Biochemist: Which surface does this nanobody cover on its target, the Antitoxin Xre/MbcA/ParS-like toxin-binding domain-containing protein from Sphingomonadales?

The target is: MSIHYFRSFHDPEELVSHPQLEPEVKRAILASWASDAFTVRSQPTLRKPPELSQPVPVQNVLDALKKLDPICRQ

The starting nanobody is: AVQLQASGGGFVQPGGSLRLSCAASGFLGFLNVMGWFRQAPGKEREFVSAIRVKEGDTYYADSVKGRFTISRDNSKNTVYLQMNSLRAEDTATYYCAASLLYLARREEDYHYWGQGTQVTVSS

Computed backbone of the complex, before any changes:
Amino acid sequence: MSIHYFRSFHDPEELVSHPQLEPEVKRAILASWASDAFTVRSQPTLRKPPELSQPVPVQNVLDALKKLDPICRQ
Amino acid sequence: AVQLQASGGGFVQPGGSLRLSCAASGFLGFLNVMGWFRQAPGKEREFVSAIRVKEGDTYYADSVKGRFTISRDNSKNTVYLQMNSLRAEDTATYYCAASLLYLARREEDYHYWGQGTQVTVSS
């Protein structure tokens, strides 16, 4: 079993700040995380995609997408 | 960044076998899925097979089930596609691909792509 494959992201900010991931890859992942498919049934403002180690507010995912938007970074 | 190096293509007669390899390097810690797509000339790239690299779950297109087997070697960060009972319609360029998404089957779900390796099945 390779240790290279046993990491989850703690939160969207870890993804956004990661120095080795391309911005277009980060955006694709965040778009997936915001999906209704990962809504926590008892708390519909939360998302728990399998790539995150804990549920996060969907607003945190959307805020992370804004940080990657080239217009917002000006 | 993740780099993928595919190899193992070649020429084979119908009914023959080939084994493709895809070695991954670079930033691998969050990688969840590796797989294979193929593209014949004039056709769209299509899904062939994938493996969840952490859990070992495997997935196959209907057209290759029972003939192709995907596997991995954890110590080498390498995925293999064993292709048996090859047919002329399997002729294509085969691409290794990798995804950071847990649920990755469609082409757009894959974030990193290797250079293709040619498989030609002809008598």

Structural biologist: CDR1 and CDR2 cover the target's N-terminal region, between Y5 and Q20. CDR3 covers its helical V25, I29 and S32, plus loop residues including E22, F38 and P50. Numbering is sequential along each chain, without an antibody scheme. All structures and binding effects here are computed and would need experimental confirmation.

Biochemist: In CDR1, F30 rests against target R7, F9 and H18. Can I order F30N without worrying about losing binding?

Structural biologist: No, predicted binding drops sharply. No reliable pose emerges, so the new contacts are unknown. Small, polar asparagine probably cannot replace the ring's packing.

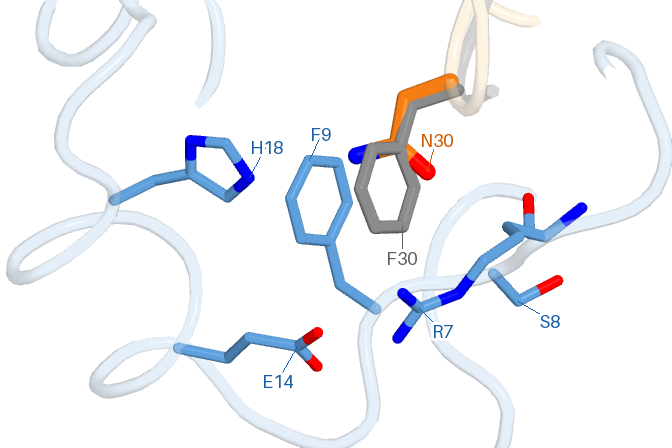
F30N laid onto the earlier pose, with the old side chain gray, the new one orange, and target R7, F9 and H18 blue. The close-ups each come from a single predicted structure, whose polar contacts are dashed; the text counts only contacts that most of the models share.

Biochemist: Binder L31 has no stable target contact. Is complex formation favoured or disfavoured by L31V?

Structural biologist: Neither; predicted binding is about the same, so the start remains the incumbent. Valine makes no lasting contact either, which may explain the tolerance.

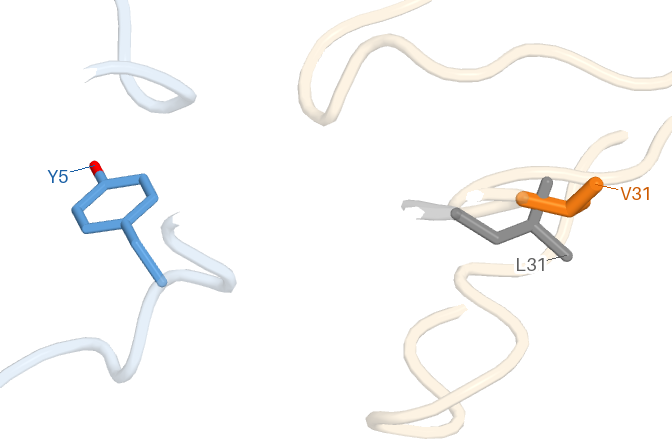
L31V with target Y5.

Biochemist: Binder G29 only grazes target Y5 and R7. What's the verdict on G29I?

Structural biologist: Unfavourable, with much weaker predicted binding. There is no dependable pose to inspect, but a branched side chain might crowd or distort this part of CDR1.

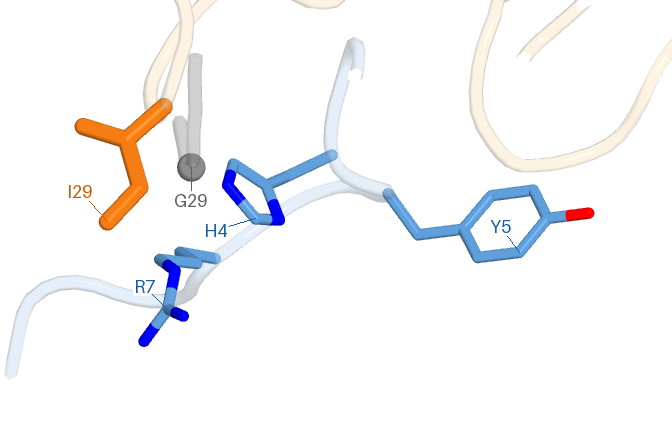
G29I with target H4, Y5 and R7.

Biochemist: Back to binder F30, against target R7, F9 and H18. Will the target be bound less tightly after F30Y?

Structural biologist: No, more tightly, by prediction, and this design becomes the incumbent. Tyrosine keeps those contacts, reaches target S8 and hydrogen-bonds to E14. Its hydroxyl seems to add a polar anchor without sacrificing ring packing.

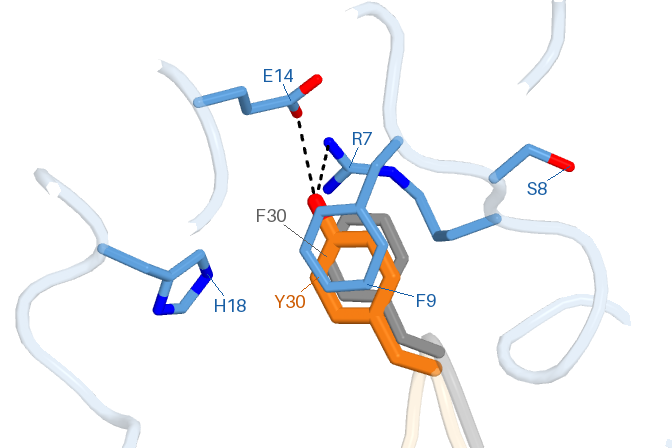
F30Y with target R7, S8, F9, E14 and H18.

Biochemist: In CDR3, Y112 hydrogen-bonds to target E22 and lies against E22 and V25. Is binding impaired by Y112W?

Structural biologist: Yes, predicted binding is impaired. Tryptophan keeps the hydrogen bond and contacts target L21 and V25, so the contacts offer no clear explanation. The larger ring may fit less comfortably.

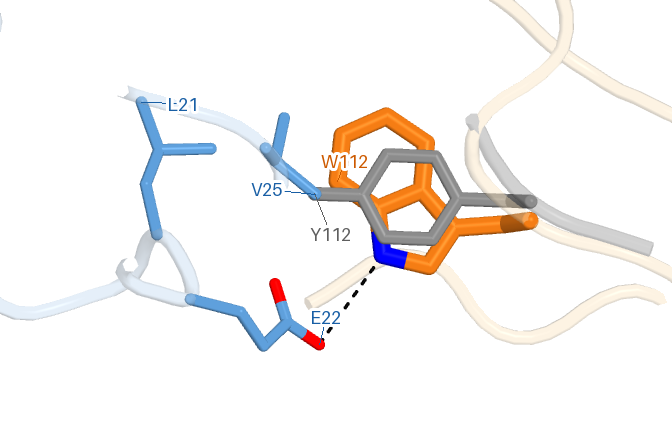
Y112W with target L21, E22 and V25.

Biochemist: In CDR2, V53 makes no consistent target contact. Does binding survive V53L intact?

Structural biologist: Yes, and it is predicted to improve, so V53L joins F30Y in the incumbent. Leucine meets target F6, probably because its extra length brings a hydrophobic surface within reach of that ring.

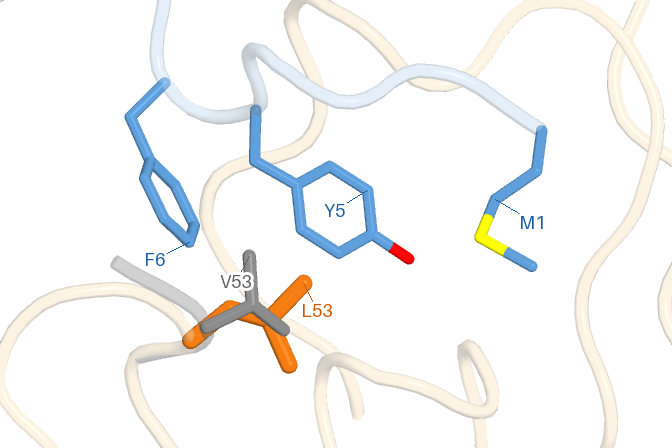
V53L with target M1, Y5 and F6.

Biochemist: Binder G29 now forms backbone-to-backbone hydrogen bonds with target F6 and R7. Can I order G29E without losing binding?

Structural biologist: Yes, binding is expected to hold roughly steady, though the incumbent stays. Glutamate keeps the backbone bond to target R7, adding packing and a salt bridge there, while binder L28 gains target I3. However, the F6 bond goes, as does binder Y30's bond to target E14. The gains and losses may cancel.

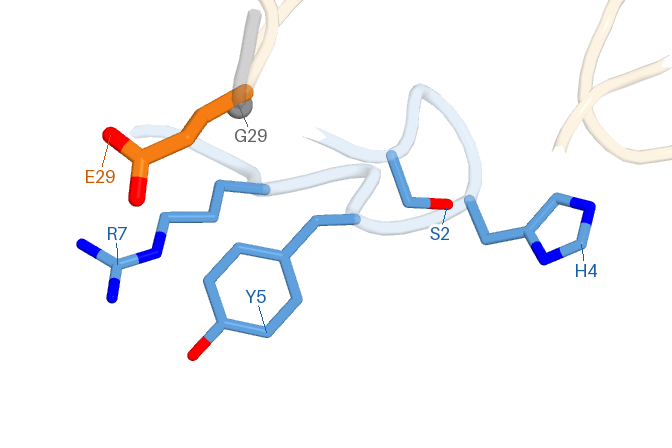
G29E with target S2, H4, Y5 and R7.

Biochemist: In CDR1, L28 leans on target Y5. Is complex formation favoured or disfavoured by L28Q?

Structural biologist: Strongly disfavoured in the prediction. Glutamine merely brushes target H4, suggesting that a polar amide cannot supply the hydrophobic contact this stretch needs.

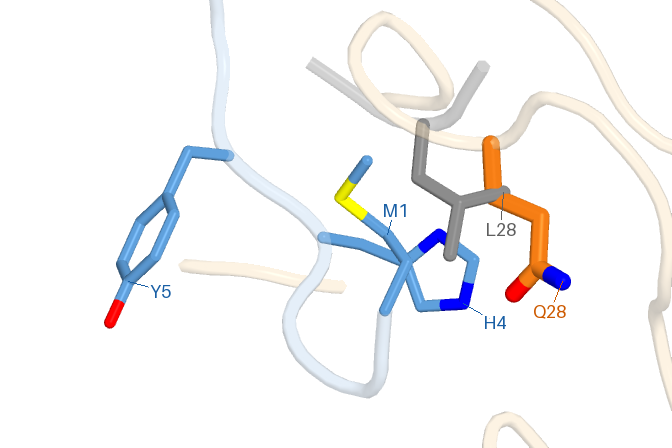
L28Q with target M1, H4 and Y5.

Biochemist: In CDR3, Y102 sits against target P50, and its backbone hydrogen-bonds to E51. What's the verdict on Y102R?

Structural biologist: Unfavourable, with weaker computed binding. Arginine keeps both interactions, and both it and binder L101 gain packing against target E51. Those contacts don't explain the decline, though an aromatic ring may suit proline better.

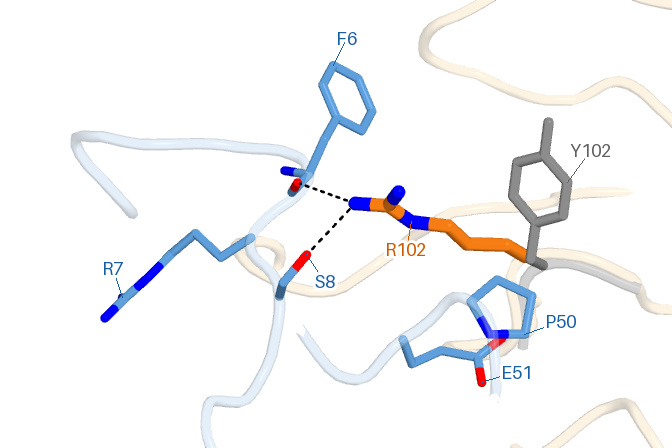
Y102R with target P50 and E51.

Biochemist: Binder L101 touches target I29 and S32. Will the target be bound less tightly after L101N?

Structural biologist: Yes, far less tightly, as modelled. Asparagine only skims target I29, S32 and E51, and binder L103 loses target F38. Leucine probably seats this part of CDR3 on the helix, supporting nearby contacts too.

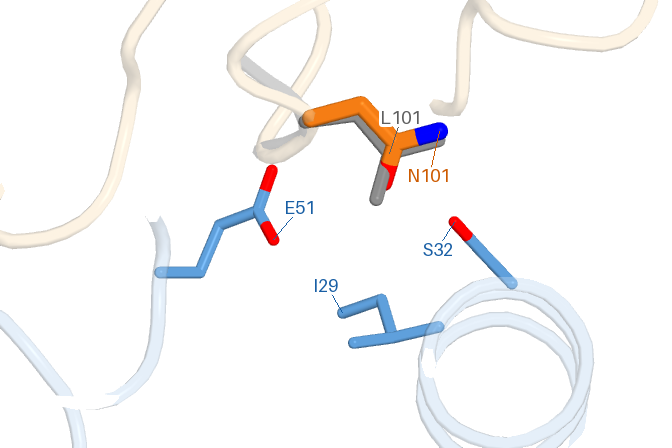
L101N with target I29, S32 and E51.

Biochemist: In CDR1, F27 now contacts target H18, Q20 and L21. Is binding impaired by F27I?

Structural biologist: Not at all; predicted binding is enhanced, and the incumbent takes this replacement. Isoleucine touches only target Q20, while binder framework residue A1 trades its backbone bond with Q20 for packing against target L21. The smaller side chain may let that edge settle better, but the contacts alone don't explain the gain.

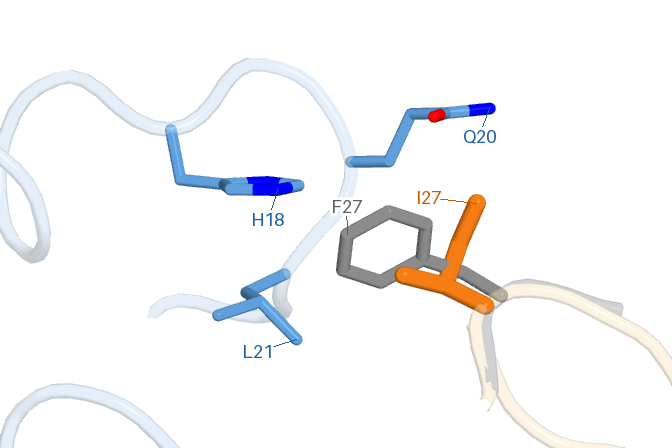
F27I with target H18, Q20 and L21.

Biochemist: Binder Y30 lies against target R7, F9 and H18 and hydrogen-bonds to E14. Does binding survive the reversal Y30F intact?

Structural biologist: No, it is predicted to weaken greatly. Phenylalanine keeps target R7 and H18 but loses F9 and E14. Binder A1 also leaves target L21, and binder G29 loses its bond to R7, although binder N32 and L103 gain target F6 and P50, respectively. The hydroxyl again seems important, perhaps for positioning CDR1.

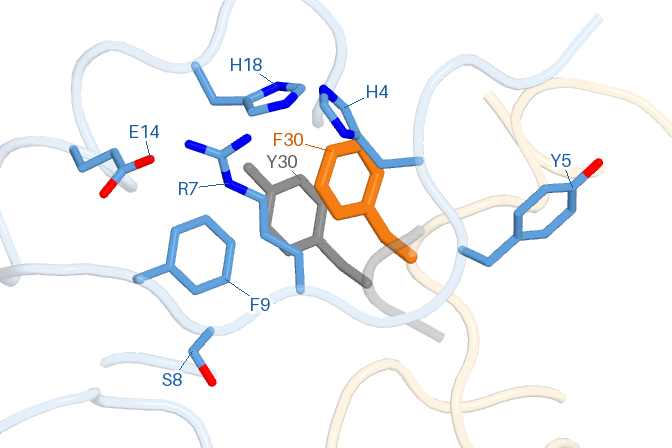
Y30F with target R7, F9, E14 and H18.

Biochemist: In CDR2, K54 rests on target F6. Can I order K54F without worrying about binding?

Structural biologist: No, expected binding falls steeply. Phenylalanine contacts target Y5 instead. Binder Y30 hydrogen-bonds to target H18 in place of E14, and binder A1 and G29 lose their respective links to target L21 and R7. Replacing a flexible, charged chain with a rigid ring may shift the neighbouring interface.

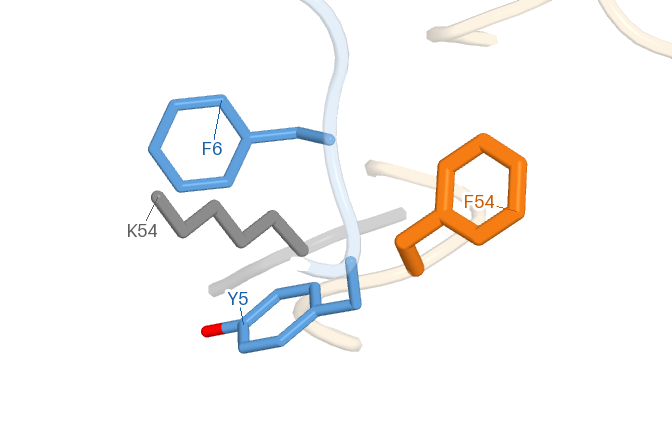
K54F with target Y5 and F6.

Biochemist: In CDR3, L103 touches target F38. Is complex formation favoured or disfavoured by L103F?

Structural biologist: Favoured, according to the prediction, making this design the incumbent. Phenylalanine contacts both target F38 and P50, so its broader ring plausibly spans the two nonpolar surfaces.

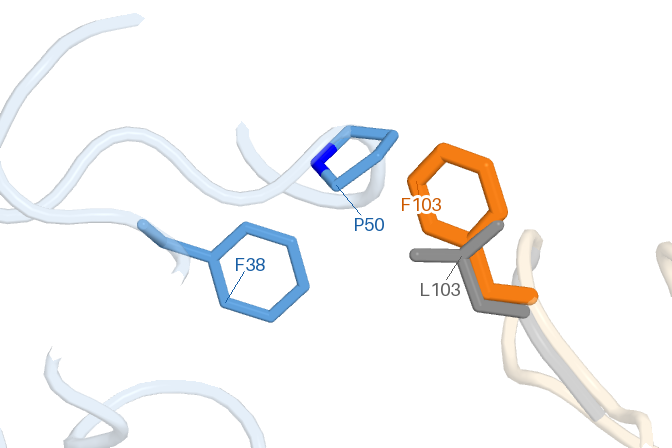
L103F with target F38 and P50.

Biochemist: Binder Y112 still lies against target E22 and V25, hydrogen-bonding to E22. What's the verdict on Y112S?

Structural biologist: Unfavourable, with far weaker modelled binding. Serine has no persistent target contact, and binder H111 loses target I29. A hydroxyl on so short a side chain presumably cannot reach.

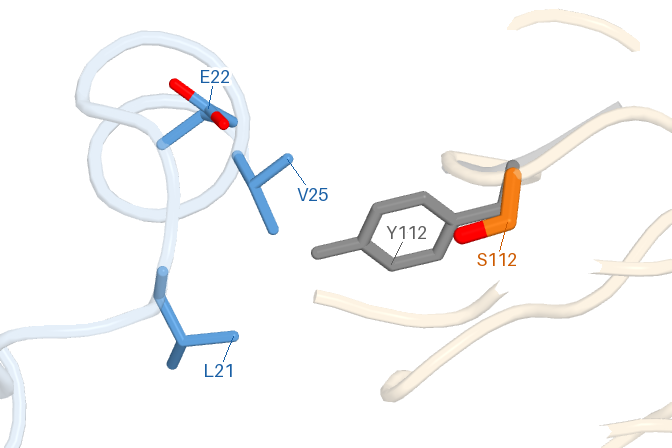
Y112S with target L21, E22 and V25.

Biochemist: Given that same tyrosine's contacts with target E22 and V25, will the target be bound less tightly after Y112R?

Structural biologist: Yes, much less tightly in the prediction. Arginine forms a salt bridge with target E22 but loses the ring's packing, and binder A1 loses its contacts with target L21 and E22. Together with tryptophan and serine, this suggests the site wants a tyrosine-sized ring as well as a polar partner.

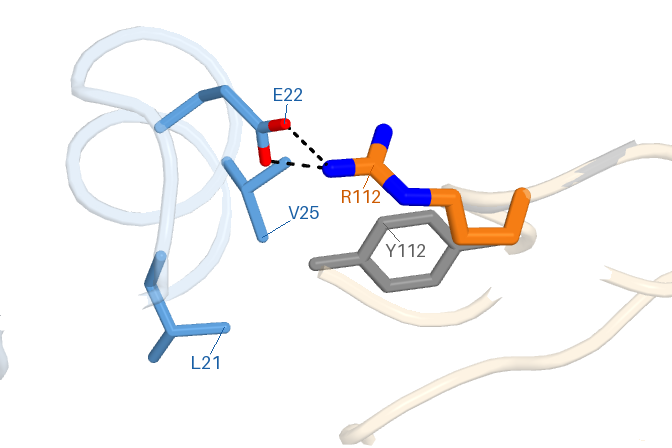
Y112R with target L21, E22 and V25.

Biochemist: Which design comes out best overall?

Structural biologist: The one carrying F27I+F30Y+V53L+L103F. It is predicted to bind far better than the start, with a confidently modelled interface.

Its sequence is: AVQLQASGGGFVQPGGSLRLSCAASGILGYLNVMGWFRQAPGKEREFVSAIRLKEGDTYYADSVKGRFTISRDNSKNTVYLQMNSLRAEDTATYYCAASLLYFARREEDYHYWGQGTQVTVSS

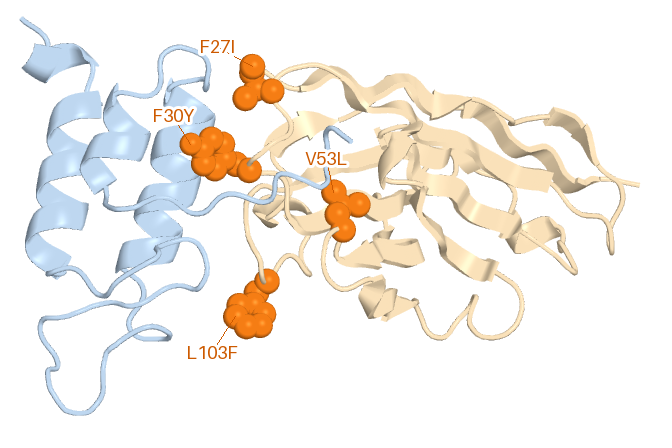
The final complex, with the target pale blue, the binder pale orange and the side chains of F27I+F30Y+V53L+L103F as orange spheres.

Biochemist: So what does this target want from a binder?

Structural biologist: The predictions favour hydrophobic packing secured by a few hydrogen bonds. In CDR1, that means isoleucine at 27 against target Q20, leucine at 28 against target I3, and tyrosine at 30, covering target R7, F9 and H18 while bonding to E14. In CDR2, they favour leucine at 53 and lysine at 54, both on target F6.

In CDR3, they favour leucine at 101 on the target's helix, tyrosine at 102 on target P50, phenylalanine at 103 across target F38 and P50, and tyrosine at 112 on target E22 and V25.

Binder position 31 tolerates valine, and 29 tolerates glutamate but not isoleucine. The predictions argue against polar amides at binder 28, 30 and 101, phenylalanine at 54, tryptophan or serine at 112, and trading the tyrosines at 102 or 112 for arginine, even with a target glutamate close by.